User: The target is an ABM domain-containing protein from Ceratobasidiaceae, possibly just one domain of it, and the binder is a nanobody.

Target sequence: MSNRYIVYITLTPKSSELLEDVRQVMLNTREMFLGLQGSISHDVGVTDGKVHVIETYESAADAERFEKIPEHDEMIQKLLPIVTPDIAVVKLSTVGASR

Starting nanobody: QVQLQESGGGLVQAGGSLRLSCAASGRTDSIKLVGWFRQAPGKEREFVATVIWSSSVTVYADFVKGRFTLSRDNAKNMVYLQMNSLKPEDTAVYYCGALLQFGNWTRAENYGYWGQGTQVTVSS

Predicted complex (target, then binder):
């Protein structure tokens, strides 16, 4: 039995007009994410003009593997023109899996 | 396990041009971004430009104003910074860095590997 691994990302659109575009890039990534080995959930929300993404994995190694596939680079290519560099990333292992 | 080496610095008169090169070796498949920073004496490293390692998508600092162009040679694991219309305030040591995990690309502390730097001096 192993703890889950969470990557929490906060993305700031370059302008308020781009908020929906940023949200859509992350939503369009969800189906591919959920097909990855070791992915558990991909949650996207909006508050205070920012897009928040919570990626849940079985392990840290699964998260590291996602960062190295071509689909991750494709996502970044779509994000770079529409987000500011003010990107917050929080990584954590859970204490005791809820399921 | 990523090694970076800059070259192409030198002395040039204002209005002149230089082309900087950054050669990457080692675990280059782990690189997300390669970025150029510069550091004048007594100052922090300042972001100049970055490129996605696997593609040609680039982002520039506002002060560049089209004077610098970042490009990549896929076959040679090389990144180039073409610097035109150079000004005395561009005088600095220029560093290339590798960012292995996506995040704030303008913060030097996020780059895990750096070259030794190449001096650019622009005289008036």

Where do they meet?

Reply: The structures and binding effects described here all come from computational prediction, not from experiments. The site is a helical stretch of the target, including H72, D73, I76, Q77 and L80, and the following loop from V83 to I87. Numbering is sequential along each chain, with no antibody scheme.

The binder's K32, in CDR1, forms a salt bridge with target D73. In CDR2, I52, S54, V57 and V59 lie along the helix, while CDR3 sets F102 between helix and loop and places N104, W105 and T106 around target P85.

User: What does F102Q do to the starting design?

Reply: Predicted binding is far weaker with F102Q. The phenylalanine rests against target I76, L80 and I87, whereas the glutamine variant cannot be placed with confidence. A polar amide is probably a poor partner for that hydrophobic patch. The starting design remains the current lead.

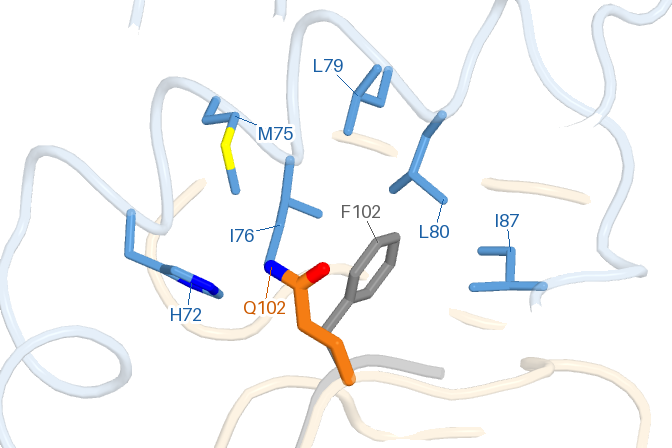
F102Q overlaid on the earlier pose, with the old side chain gray, the new one orange, and target residues including I76, L80 and I87 blue. Dashes in these pictures mark polar contacts in a single prediction; only those that persist from model to model count as bonds in the text.

User: And I52L, in CDR2?

Reply: I52L brings a large predicted gain and becomes the current lead. Isoleucine touches target I76, Q77 and L80; leucine keeps I76 and Q77. Meanwhile, binder S54 settles against target D73, and binder W105 reaches target V83. Moving the side chain's branch away from the backbone may let the surrounding interface seat better.

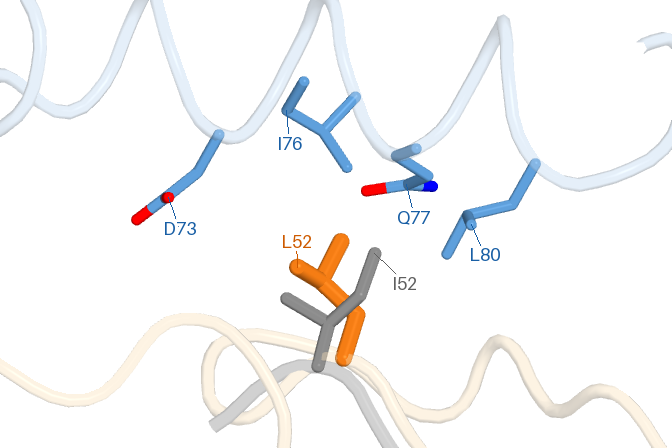
I52L beside target D73, I76, Q77 and L80.

User: What about V57L, F102Y and N104K together?

Reply: Predicted affinity falls sharply, so none is kept. In the current lead, V57 lies against target Q77 and L80, F102 covers the hydrophobic patch, and N104 hydrogen-bonds to the backbone of target P85. The variant has no reliable pose to show what replaces those contacts, and this step cannot single out a cause.

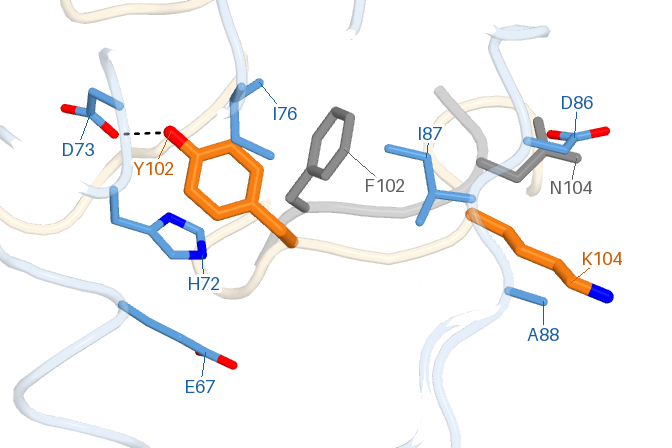
F102Y and N104K with target residues including H72, I76, D86 and I87.

User: How does the combination of K32R, G103F and W105F fare?

Reply: It ranks far worse and is dropped. Binder K32 hydrogen-bonds to target H72 and the E67 backbone, besides pairing with D73. Binder G103 grazes target I87, and W105 spreads across target L80 and the loop. Resizing these side chains could disturb both polar bonds and packing, but the new arrangement is too uncertain to read.

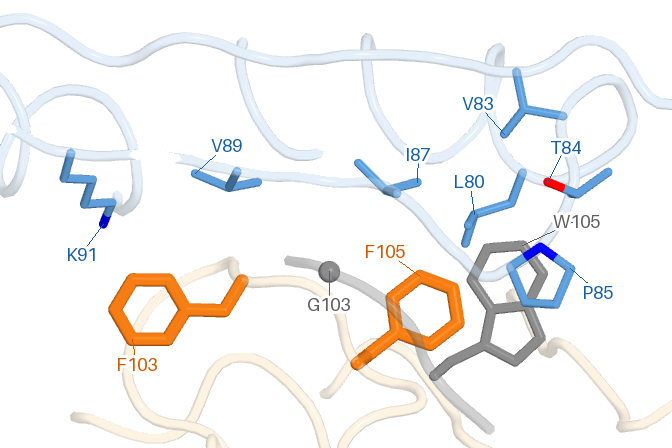
W105F and G103F near target L80, P85, I87 and V89.

User: What happens with V57A alone?

Reply: Predicted binding is about the same with V57A. Alanine still meets target Q77 but loses valine's contact with L80, which suggests that this contact is dispensable. The current lead keeps valine.

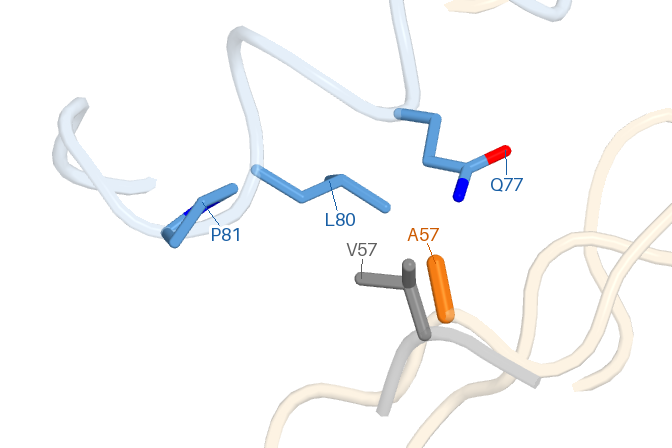
V57A beside target Q77, L80 and P81.

User: And W105Y, in CDR3?

Reply: W105Y leaves predicted affinity essentially unchanged, and tryptophan stays. Tyrosine gives up target V83 and T84 while holding L80, P85 and I87. The smaller aromatic ring apparently covers enough of this surface.

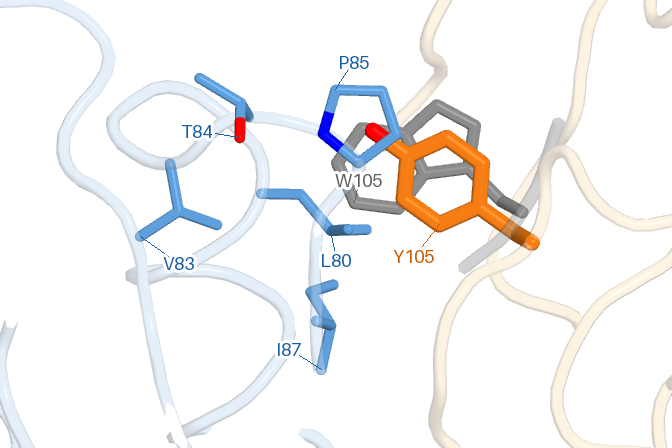
W105Y with target L80, V83, T84, P85 and I87.

User: The next step combines S54D, S55R and F102K. What comes of it?

Reply: A large predicted loss, so the current lead stands. Beforehand, S54 hydrogen-bonds to target D73, S55 brushes target Q77, and F102 sits on the hydrophobic patch. No dependable placement emerges afterward. Aspartate could repel target D73, and lysine would bring charge into a nonpolar setting, though their effects cannot be separated.

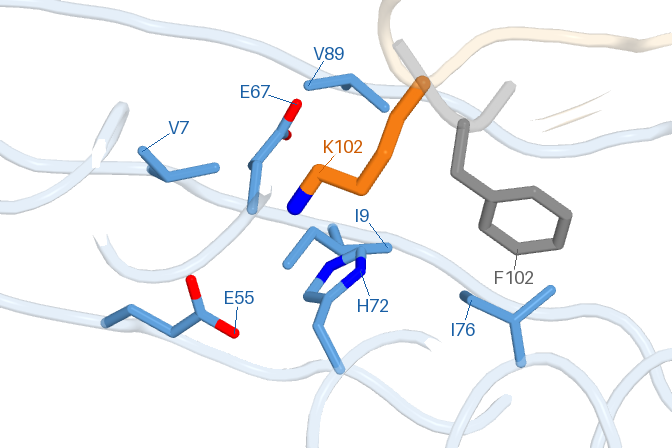
F102K overlaid on the earlier pose, with target residues including E55, E67, H72 and I76.

User: What do L52F, G103P and T106S do?

Reply: Together they make predicted binding much weaker and are discarded. The original residues meet target I76 and Q77, the edge of I87, and P85, respectively; where their replacements sit is unresolved. Proline might constrain CDR3 unfavorably, but the other substitutions could contribute too.

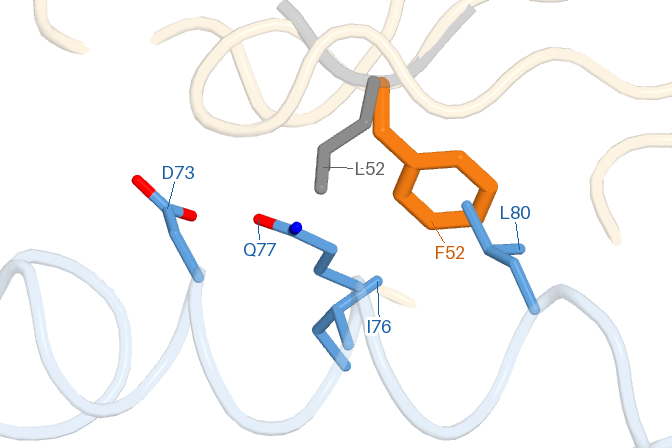
L52F overlaid on the earlier pose, beside target D73, I76, Q77 and L80.

User: How about L52Y, S55G and V57W, all in CDR2?

Reply: That set ranks about level with the current lead and is not adopted. Y52 retains target I76 and Q77, adds L80 and hydrogen-bonds to D73. W57 shifts from target Q77 and L80 to L80 and P81, while G55, like serine, only skims Q77.

Binder K32 gains a salt bridge to target E67 but loses its bonds to H72, D73 and the E67 backbone. These changes may offset one another, and an aromatic ring evidently can fit at binder position 52 in this setting.

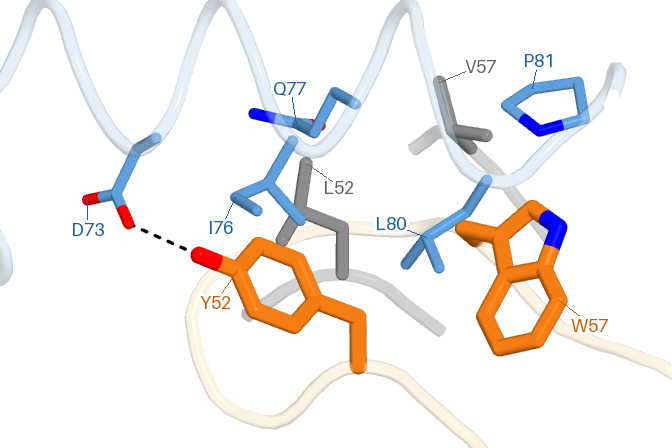
L52Y and V57W with target D73, I76, Q77, L80 and P81.

User: And S55G with V57A and G103R?

Reply: Predicted affinity rises, and this design becomes the current lead. A57 keeps valine's contacts with target Q77 and L80 and adds a backbone hydrogen bond to Q77. Binder S56 also bonds to Q77 through both backbone and side chain, although binder Q101 loses its bond to target K91. G55 and R103 remain marginal, near target Q77 and I87 respectively.

Smaller residues may let CDR2 approach the helix more closely. Still, V57A alone is neutral in the earlier step, and no single substitution can take the credit.

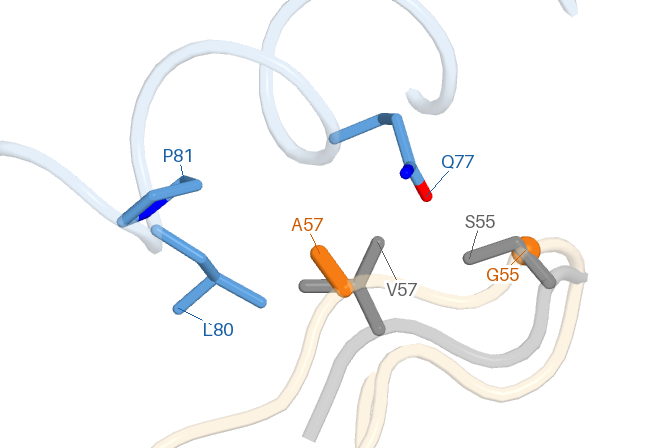
V57A and S55G beside target Q77, L80 and P81.

User: What does R103I do from there?

Reply: R103I makes no appreciable difference to predicted binding, so arginine stays. Arginine lightly touches target I87, and isoleucine just reaches I87 and V89. With so little contact, this position seems indifferent to the swap from charged to hydrophobic.

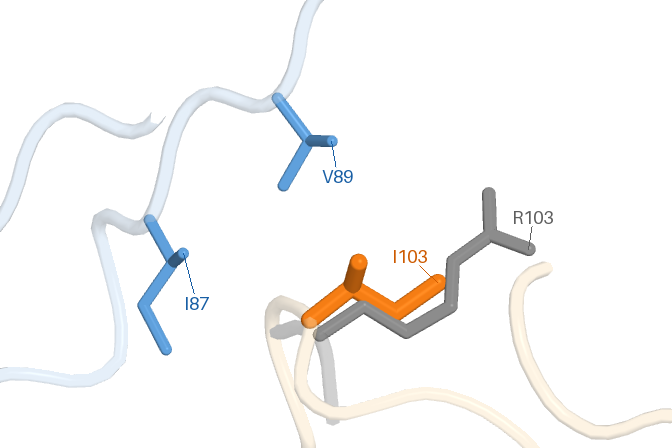
R103I near target I87 and V89.

User: What follows from F102T, N104T and W105E?

Reply: Predicted affinity falls steeply, and the set is rejected. It removes the aromatic rings over target L80 and I87, along with the asparagine that bonds to the target's P85 backbone. The resulting pose is uncertain, but small polar residues and a glutamate are plausibly poor cover for this largely nonpolar surface.

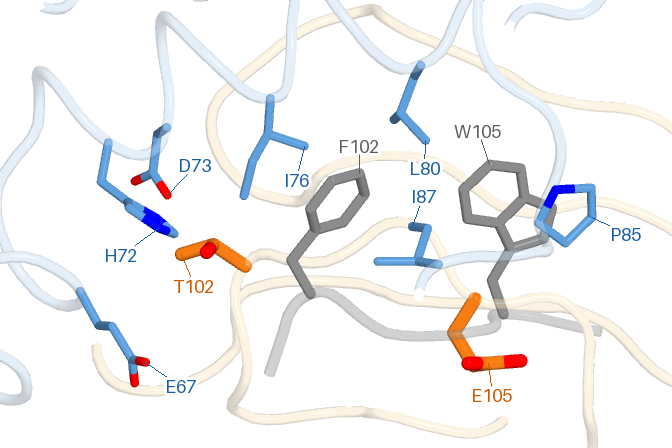
W105E and F102T overlaid on the earlier pose, with target residues including I76, L80, P85 and I87.

User: What about F102Y by itself?

Reply: F102Y ranks worse, so phenylalanine stays. In the current lead it contacts target I76, L79, L80 and I87, whereas tyrosine meets H72 and I76. Binder K32 also loses its hydrogen bond to target H72, its salt bridge to D73 and its contact with I76. The added hydroxyl probably suits the hydrophobic patch poorly, displacing the ring and unsettling the lysine.

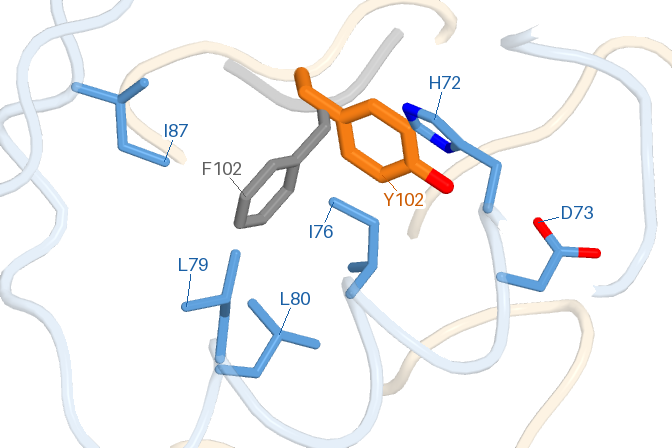
F102Y among target H72, D73, I76, L79, L80 and I87.

User: How does W105Y behave on this current lead?

Reply: Once again, predicted affinity holds about steady with W105Y. Tyrosine retains target L80, P85 and I87 and lets go of V83 and T84. This time binder N104 gains a backbone-to-backbone hydrogen bond with target I87, without a clear net benefit. Tryptophan is retained.

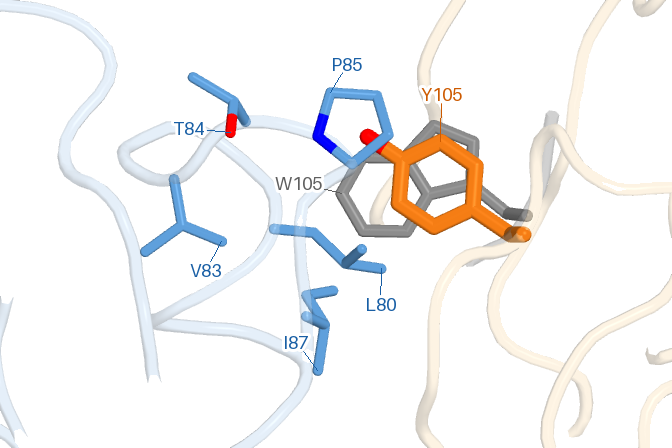
W105Y beside target L80 and loop residues V83, T84, P85 and I87.

User: And L52S, V59W and Q101N?

Reply: The result is a predicted loss, and none carries forward. Where leucine lies against target I76 and Q77, serine only grazes Q77 and L80. W59 keeps target L80 and adds K14 and P85, while N101 retains a faint contact with target E67 but not K91.

Binder L33 and T50 now reach target L80, yet the hydrogen bonds from binder S54 to target D73 and from binder S56 to target Q77 disappear. The added packing seemingly fails to make up for CDR2's looser fit.

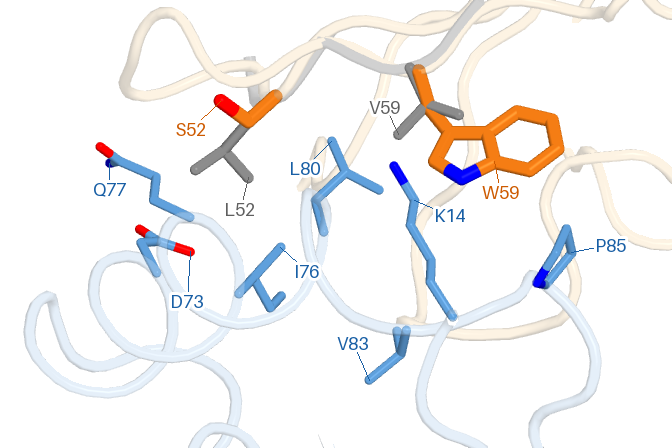
V59W and L52S with target residues including K14, I76, Q77, L80 and P85.

User: What is the effect of L52E?

Reply: Predicted binding is weaker with L52E, and leucine stays. Glutamate still touches target Q77, but loses I76 and puts negative charge near D73. The hydrogen bonds from binder S54 and S56 vanish again, although binder L33 picks up target L80. Charge repulsion and lost hydrophobic contact are both likely contributors.

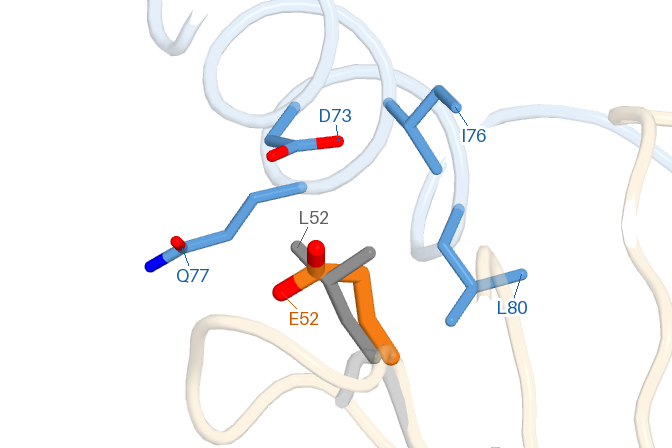
L52E beside target D73, I76, Q77 and L80.

User: And N104D?

Reply: N104D ranks about the same and is not taken up. Aspartate still rests on target P85 but loses the hydrogen bond to its backbone, consistent with lacking asparagine's donor group. That bond appears to contribute little.

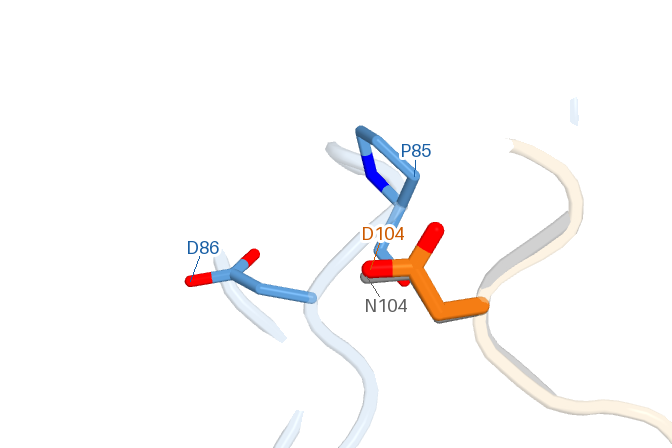
N104D next to target P85 and D86.

User: Which design is best overall?

Reply: The one carrying I52L, S55G, V57A and G103R. Its predicted binding is far stronger than the starting design's, and its interface is modelled with confidence.

Final nanobody: QVQLQESGGGLVQAGGSLRLSCAASGRTDSIKLVGWFRQAPGKEREFVATVLWSGSATVYADFVKGRFTLSRDNAKNMVYLQMNSLKPEDTAVYYCGALLQFRNWTRAENYGYWGQGTQVTVSS

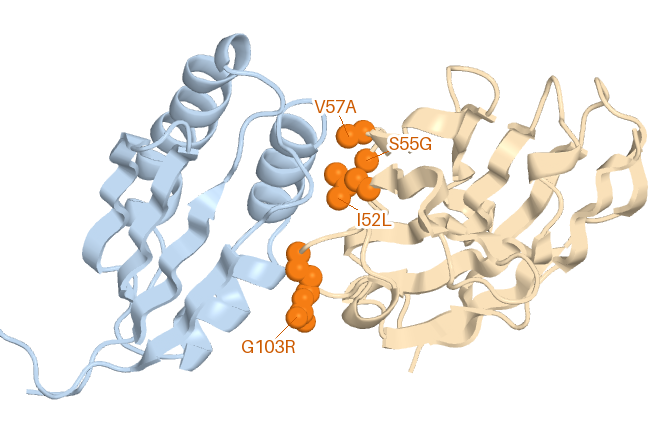
The whole final complex, with the target pale blue, the binder pale orange, and side chains that differ from the start as orange spheres.

User: What does this target want from a binder?

Reply: The predictions favor aromatic cover for the hydrophobic surface between helix and loop. Binder position 102 does best with phenylalanine against target I76, L79, L80 and I87; even tyrosine is a predicted loss. Position 105 accepts tryptophan or tyrosine over target L80, P85 and I87.

Along the helix, they favor leucine at binder position 52, with tyrosine tolerated in one combination. Around it lie polar contacts: binder K32 and S54 engage target D73, and binder S56 and the A57 backbone engage target Q77. Small residues at 55 and 57 are favored as part of a set with R103, though isoleucine serves about as well at 103, as does aspartate at 104.

They argue against polar replacements for binder F102, negative charge at position 52 near target D73, and added bulk that comes at the expense of CDR2's hydrogen bonds to the helix.